Substitutions in a minibinder against ribonuclease HII

Target, ribonuclease HII from Chloroflexota: MTAKFRQGNLPKRPHLRLENRYWNSGYKLVAGIDEAGRGAWAGPVVAAAVVLPVRPRFLRRKLKHVRDSKCLSPSIREKLSRLIFDVALLSGFGSSSPGEVDEHGIVNATRIAMFRAVTALSSQPDQLLIDAVDLNKELDIPQKAMYFGDSISLSVAAASILAKVYRDRLMVALSIEYPGYGFERHKGYGTNMHYDMLTQLRPTPVHRHTFKPIVSLSGV

Starting binder, 68 residues: MTYEERIAIGEKILLGKNKELTKPYNKARRKGDKKAAKYYEDKLEIVWDQRHDLSAYKFIVSQYKQRQ

Predicted starting complex, target first:
């Protein structure tokens, strides 16, 4: 069941209110889940699942600068990714390929990546906090899906940073395999640079061939 | 040796380095020895960065395996 959160009620930064509620009710392993790369023209959708320790005062101090990954510079995201990875009890990563995006559509491909991230955790979580979508069809684990989850939950915000950093590093690795497209700079997203390179070099197997710009360039 | 076996060895080595450095770091902190604490903190930060980098590399390797 997906709960909607009105945008006008968003906190200034993500907090532990939901995590504390679950922890106090006996749910020890609360996983925050988010993805990166949903809007990209190339590369996989990458999801991260993060379980933070039941140490709210410690977490507020250590992760005080954690916020929505889109609001952070690349160098700050890298620093926070290292901090989150060190602090987390558990972290898991999953992906859905460009082919899976093409086959299942972006919403279902995002669910697949998130499912894989959760199942990659070394212990099954007791409760999920998920940005936007739910995994009720995929997992029999209690869950709370939230629009703007990475603005509300520190766990979801932490997951957003890990997903973004790991996906960015993967895109840099792909730039070696597919040189000349600029993946090391635009990370597969639809920039003018990316469009210009596509007109010169044609789409690769790691492009999402059902996405409109790619379909338009592949036409007669 | 497989990439997975090399990664596991690296994880074990880095965990060991973290344990070796944490004890003298904590001792320096308790004694108020700021110079020694900084020395060990700098070494620990290198290990923490390496553990994160290895985790990201592990993820990238897993993507290569999926594409086969």
């Amino acid at each position: 069941m997906t709960a909607k959160f009105r945008q006008g009620n968003l906190p200034k930064r993500p907090h532990l209110r939901l995590e504390n509620r679950y922890w106090n009710s006996g749910y020890k392993l609360v996983a925050g889940i988010d993805e990166a790369g949903r809007g990209a023209w190339a590369g996989p959708v990458v999801a991260a699942a993060v379980v933070l320790p039941v140490r709210p005062r410690f977490l507020r101090r250590k992760l005080k600068h954690v916020r929505d990954s889109k609001c952070l510079s690349p160098s700050i995201r890298e620093k926070l990714s290292r901090l989150i990875f060190d602090v987390a009890l558990l972290s898991g990563f999953g992906s859905s390929s460009p082919g899976e995006v093409d086959e299942h559509g972006i919403v279902n491909a995002t669910r697949i990546a998130m499912f894989r991230a959760v199942t990659a955790l070394s212990s099954q979580p007791d409760q999920l906090l998920i940005d936007a979508v739910d995994l009720n069809k995929e997992l029999d684990i209690p869950q709370k899906a939230m629009y703007f989850g990475d603005s509300i939950s520190l766990s979801v915000a932490a997951a957003s940073i890990l997903a973004k950093v790991y996906r960015d590093r993967l895109m840099v690795a792909l730039s070696i395999e597919y040189p000349g497209y600029g993946f090391e700079r635009h990370k597969g997203y639809g920039t003018n640079m990316h469009y210009d390179m596509l007109t010169q070099l044609r789409p690769t197997p790691v492009h999402r061939h059902t996405f409109k710009p790619i379909v338009s360039l592949s036409g007669v | 040796m497989t990439y997975e076996e090399r990664i596991a060895i690296g994880e074990k080595i880095l965990l060991g380095k973290n344990k070796e450095l944490t004890k003298p770091y904590n001792k320096a902190r308790r004694k108020g020895d700021k110079k020694a604490a900084k020395y060990y903190e700098d070494k620990l930060e290198i290990v923490w960065d390496q553990r994160h980098d290895l985790s990201a590399y592990k993820f990238i390797v897993s993507q290569y395996k999926q594409r086969q």

The starting binder laid its second helix across the target. At one end, binder Asp49 and Asp53 paired with target Arg82 and Arg169. In the middle, binder His52, Ser55, Ala56, Phe59 and Ile60 covered a largely nonpolar surface that included target Val46, Phe85, Phe93, Tyr166 and Leu170. At the other end, binder Gln63 and Gln66 hydrogen-bonded to target Ser95, and binder Arg67 paired with target Glu177.

All structures, gains, losses and neutral effects described here are computational estimates, not measurements.

Candidate 1. The binding prediction for Asp49 to Glu with Gln63 to Arg was a large loss against the starting design. Binder Asp49 had formed a salt bridge with target Arg82, while binder Gln63 had hydrogen-bonded to target Ser95 and rested on Leu170. The variant could not be placed reliably on the target. Either the longer acid or the new positive charge might have been responsible.

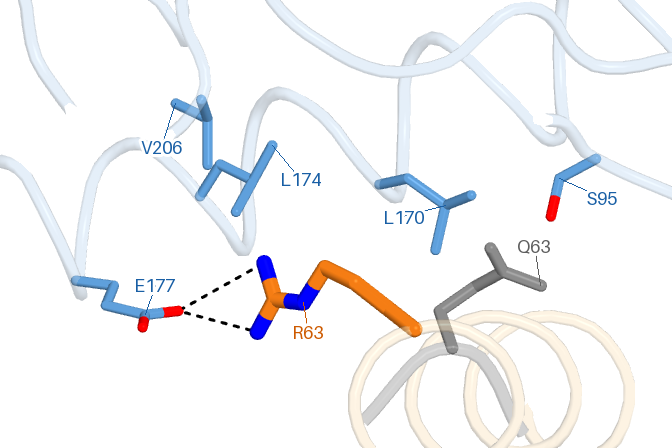
Gln63 to Arg, with the old side chain in gray, the new one in orange, and target residues including Ser95, Leu170 and Glu177 in blue. The close-ups each come from a single predicted structure, whose polar contacts are dashed; some don't hold up in repeat predictions, and the text doesn't count them.

Candidate 2. With Asp49 to Thr applied, predicted binding was sharply reduced. No dependable bound structure emerged. Threonine is neutral and cannot replace the salt bridge to target Arg82, which suggested that this charge pair helped anchor the helix.

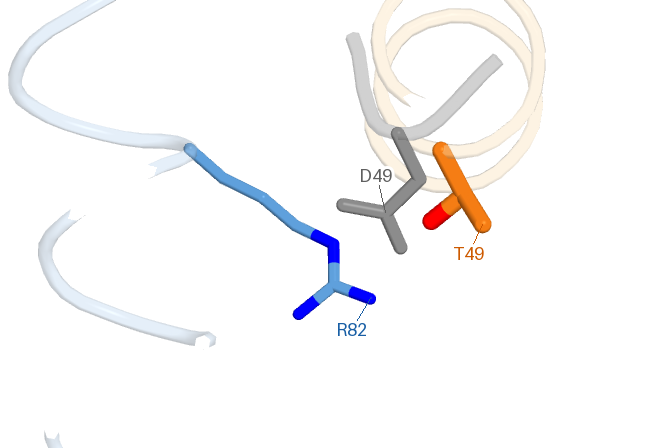
Asp49 to Thr beside target Arg82, with the variant overlaid on the earlier pose.

Candidate 3. Assessed His52 to Phe with Arg67 to Trp; the computed verdict was inconsequential, and neither was kept. Binder Phe52 lost histidine's hydrogen bond to target Ser81, but retained its packing and added target Val165 and Arg169. Binder Trp67 exchanged the salt bridge to target Glu177 for contact with Pro44, Ser97 and Leu174. Elsewhere, binder Tyr64 engaged target Ala173 and Leu174, and binder Gln66 lost its hydrogen bond. Gains and losses may have cancelled.

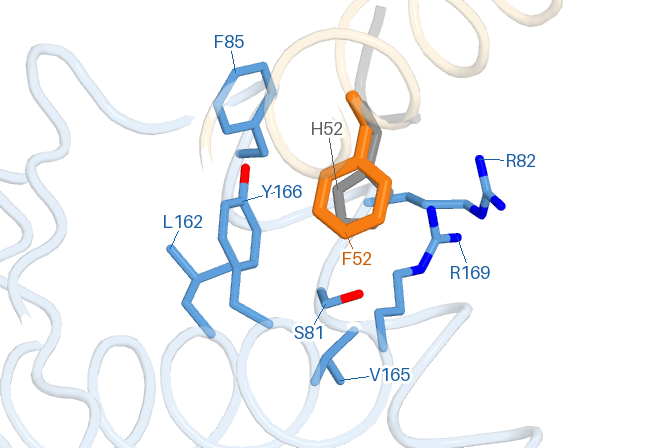
His52 to Phe among target Ser81, Arg82, Phe85, Val165, Tyr166 and Arg169.

Candidate 4. In the model, Ser55 to Asn left the binder about as sticky toward the target as before. Asparagine preserved serine's contact with target Phe85 and its hydrogen bond to Tyr166, adding some packing against that tyrosine. Either small polar residue apparently served, and serine stayed.

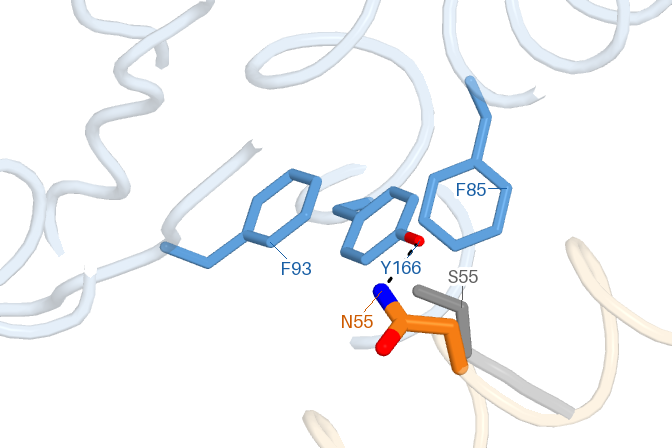
Ser55 to Asn near target Phe85, Phe93 and Tyr166.

Candidate 5. Substitution: Phe59 to Tyr. Expected hold on the target: much looser. Binder Phe59 had nestled against target Val46, Phe93 and Tyr166, whereas the variant had no trustworthy placement. The added hydroxyl may have been costly to bury, or too large for this nonpolar pocket.

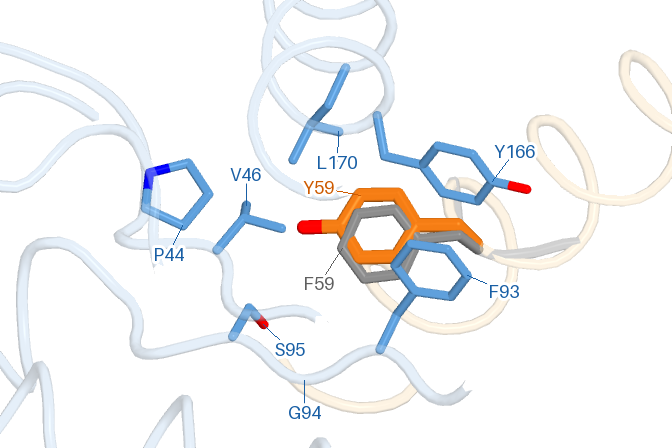
Phe59 to Tyr near target Val46, Phe93 and Tyr166, with the variant overlaid on the earlier pose.

Candidate 6. Trp48 to Tyr with Ser55 to Met rendered the binder far less potent in predicted binding. Binder Trp48 had only grazed target Asp86, while binder Ser55 had hydrogen-bonded to target Tyr166. Methionine would remove that bond and add bulk, but with two substitutions and no reliable complex, the cause remained open.

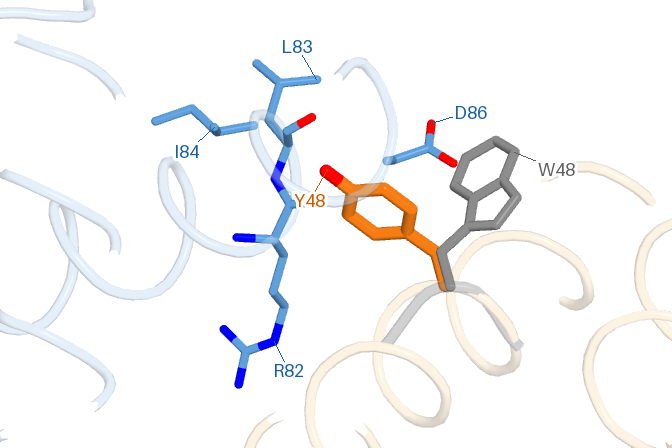
Trp48 to Tyr near target Arg82 and Asp86, with the variant overlaid on the earlier pose.

Candidate 7. The computed binding call for Gln66 to Ile was a loss. The hydrogen bond to target Ser95 gave way to a glancing contact with Ala173. New packing of binder Tyr64 against target Leu170 and Leu174 evidently did not compensate. The polar contact seemed useful, although candidate 3 had lost it amid other changes without a net cost.

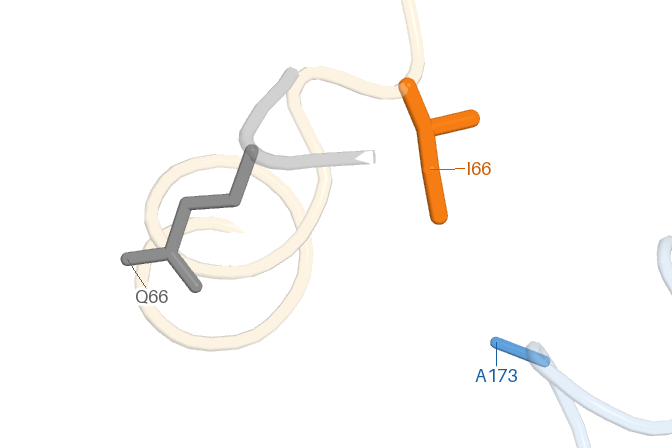
Gln66 to Ile near target Ala173, with the old binder overlaid on the new pose.

Candidate 8. With His52 to Trp applied, modelled binding was greatly reduced. Histidine had fitted among target Ser81, Arg82, Phe85 and Tyr166, and the variant found no convincing position. Since phenylalanine had been tolerated in candidate 3, the double ring was probably too bulky.

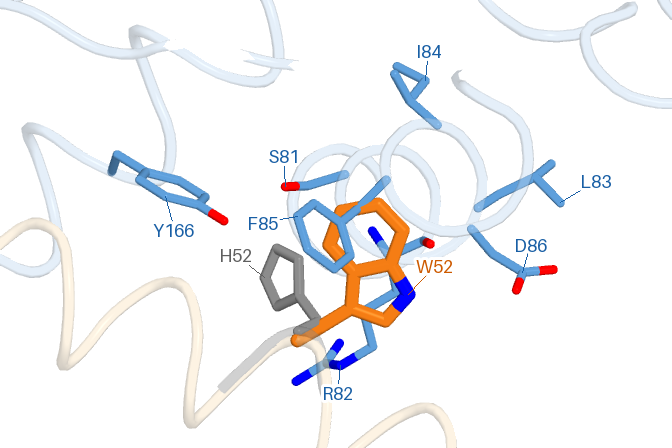
His52 to Trp among target Ser81, Arg82, Phe85 and Tyr166, with the variant overlaid on the earlier pose.

Candidate 9. Assessed Trp48 to Arg; the predicted verdict was beneficial. Where tryptophan had scarcely reached target Asp86, arginine lay against it and formed a salt bridge. A flexible, positive side chain appeared better suited to this acidic spot. This candidate replaced the starting design as the current lead.

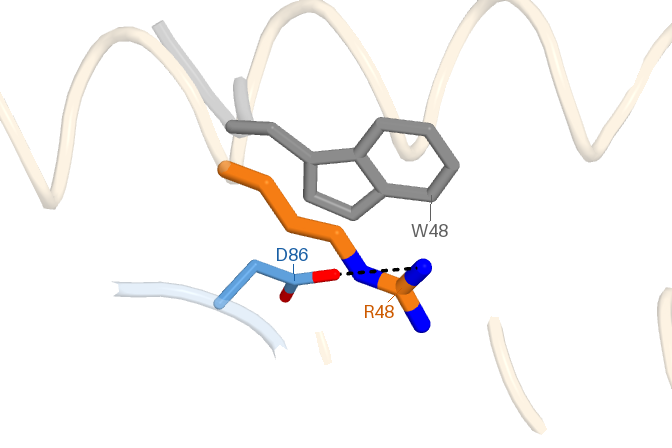
Trp48 to Arg beside target Asp86.

Candidate 10. In the model, Ser55 to Trp made the binder far less sticky than the current lead. Its position on the target became uncertain. The space beside target Phe85 and Tyr166 had accepted serine and asparagine, both hydrogen-bonded to the tyrosine, but probably had no room for tryptophan.

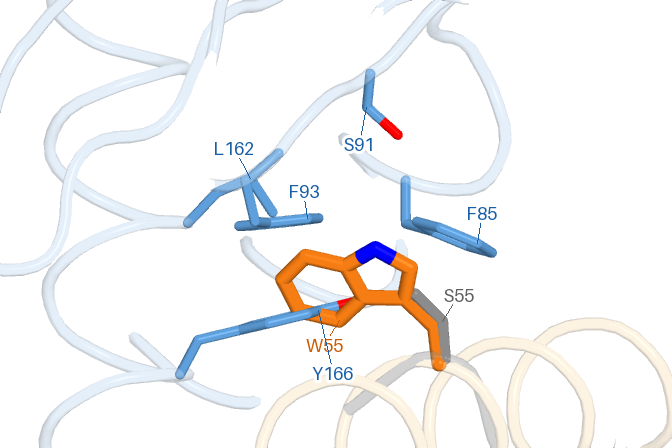
Ser55 to Trp near target Phe85, Phe93 and Tyr166, with the variant overlaid on the earlier pose.

Candidate 11. Substitution: Gln63 to Phe. Predicted hold on the target: tighter. The ring gave up the hydrogen bond to target Ser95, kept contact with Leu170 and reached Pro44. Binder Phe59 also gained contact with target Gly94, and binder Tyr64 with target Leu174. Nonpolar packing seemed worth more here than the hydrogen bond. The current lead now carried Arg48 and Phe63.

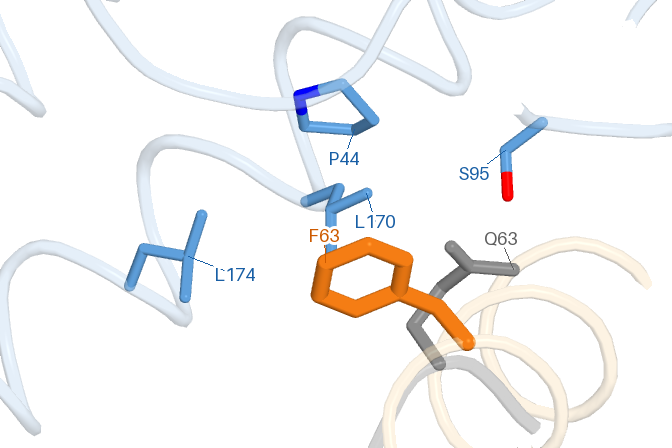
Gln63 to Phe among target Pro44, Ser95, Leu170 and Leu174.

Candidate 12. His52 to Ile rendered the binder much less potent in computed binding. Histidine had hydrogen-bonded to target Ser81 and lain against Phe85 and Tyr166; the variant gave no credible bound arrangement. Together with the phenylalanine and tryptophan results, this suggested a preference for a single flat ring over a branched or larger side chain.

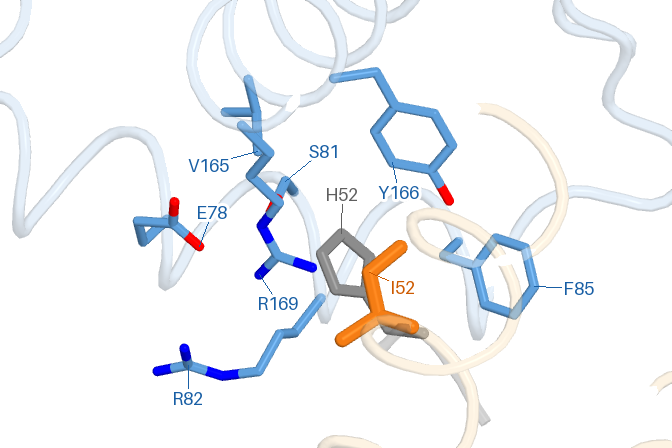
His52 to Ile among target Ser81, Arg82, Phe85 and Tyr166.

Candidate 13. The binding prediction for Asp53 to Phe was a large loss. Aspartate had formed a salt bridge with target Arg169, which phenylalanine merely brushed. The substitution apparently surrendered a charge pair for almost no packing.

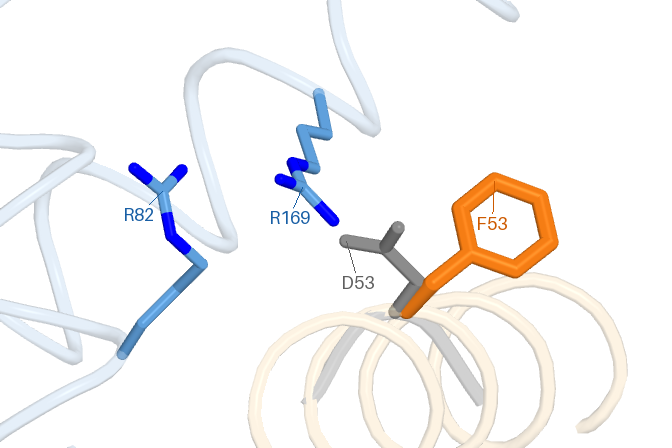
Asp53 to Phe near target Arg82 and Arg169.

Candidate 14. With Phe59 to Trp applied, expected binding was steeply reduced. Tryptophan still met target Val46, Phe93 and Tyr166, and traded Gly94 and Ser95 for Leu170. These contacts alone did not explain so large a drop. As with tyrosine, a pocket closely fitted to phenylalanine was a plausible reason.

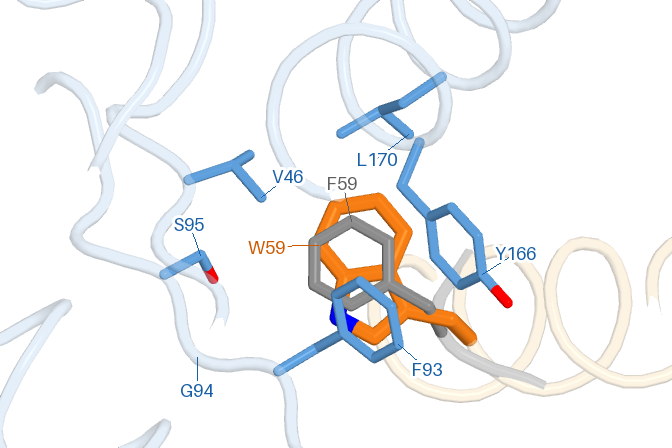
Phe59 to Trp among target Val46, Phe93, Gly94, Ser95, Tyr166 and Leu170.

Candidate 15. Assessed Asn18 to Lys with Arg67 to Met; the computed verdict was beneficial. On the binder's first helix, Asn18 had made no lasting target contact, whereas Lys18 formed a salt bridge with target Asp86. Binder Met67 lost the bridge to target Glu177 and only skimmed Ser97 and Val206. Binder Phe63 added contact with target Leu174, while binder Arg48 came near the similarly charged target Arg82. The new salt bridge may have helped, but neither substitution was tested alone. Both entered the current lead.

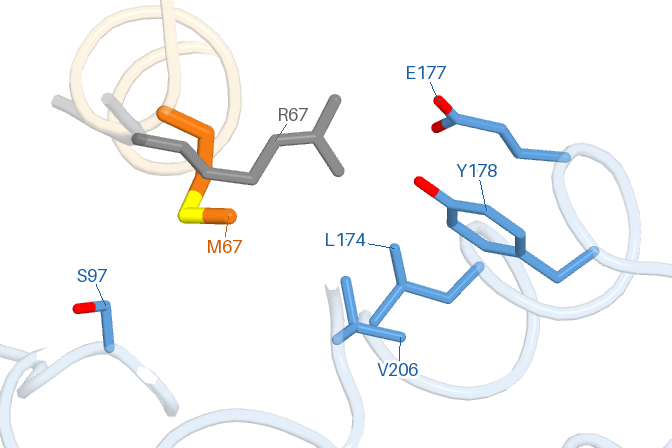
Arg67 to Met near target Ser97, Glu177 and Val206.

Candidate 16. In the model, Asp53 to Asn with Ile60 to Ala made the binder less sticky. The salt bridge from binder position 53 to target Arg169 became a hydrogen bond. Binder Ile60 had covered target Arg169 and Leu170, but alanine hardly reached the leucine, and binder Ala56 also lost contact with that arginine. Binder Arg48 regained its bridge to target Asp86 and moved clear of Arg82, without rescuing the candidate. Lost charge, lost packing or both could have accounted for the decline.

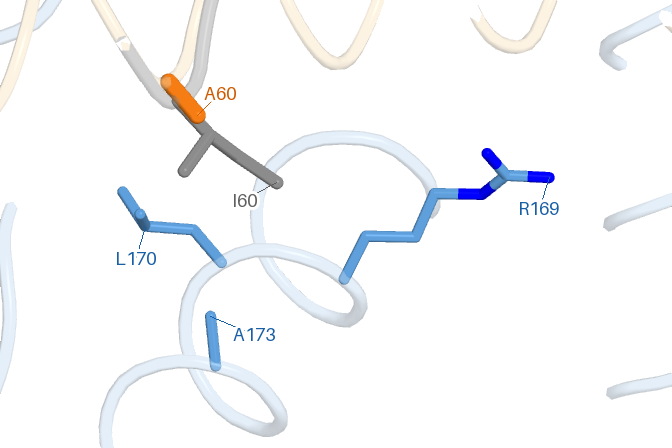
Ile60 to Ala near target Arg169, Leu170 and Ala173.

Candidate 17. Substitution: Lys31 to Ala. Predicted hold on the target: essentially unchanged. Neither residue at this position on the binder's first helix made a persistent target contact, consistent with the neutral result. The substitution was not carried forward.

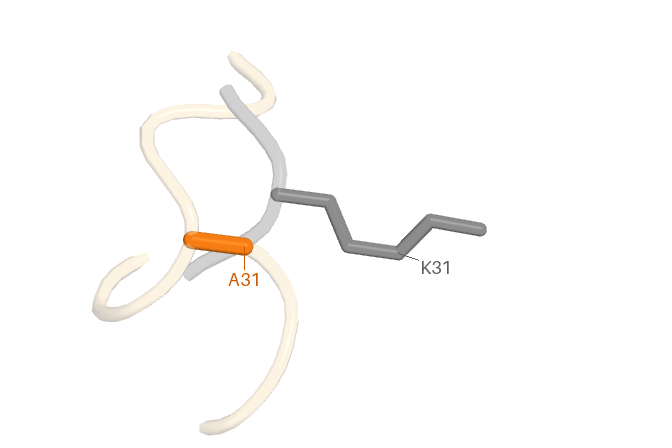
Lys31 to Ala, with no target residue close enough to be drawn.

The best design overall was candidate 15, which carried Asn18 to Lys, Trp48 to Arg, Gln63 to Phe and Arg67 to Met. Its predicted binding was far better than that of the starting design, and its interface was modelled with confidence.

Final binder: MTYEERIAIGEKILLGKKKELTKPYNKARRKGDKKAAKYYEDKLEIVRDQRHDLSAYKFIVSFYKQMQ

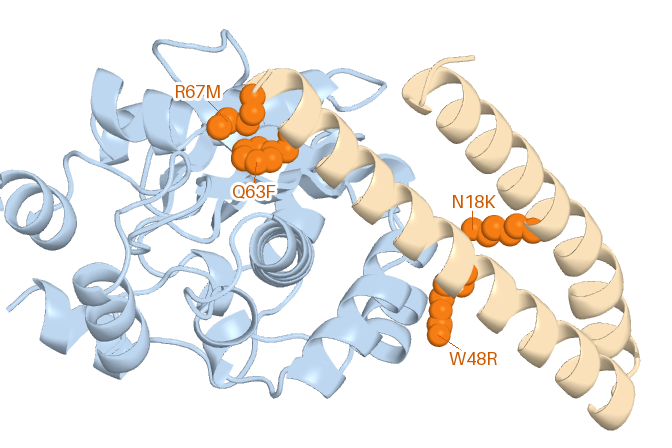
The final complex, with the target in pale blue, the binder in pale orange, and side chains that differ from the start as orange spheres.

Against this target, the predictions favor a helix with a closely fitted core. Binder position 59 does best with phenylalanine against target Val46, Phe93 and Tyr166. Binder position 52 appears to need a single flat ring, and position 55 a small polar side chain that can hydrogen-bond to target Tyr166. Binder Phe63 extends the nonpolar contact over target Pro44, Leu170 and Leu174, probably supported by binder Ile60 and Tyr64.

Around that core, the predictions favor complementary polar groups: aspartates at binder positions 49 and 53 for target Arg82 and Arg169, positive charge at binder position 48 and possibly 18 for target Asp86, and binder Gln66 for target Ser95. The salt bridge from binder position 67 appears dispensable. The changes to avoid, on these predictions, are enlarging binder Phe59, putting a branched or double-ring side chain at 52, crowding 55, removing either aspartate, and replacing Gln66 with a nonpolar residue.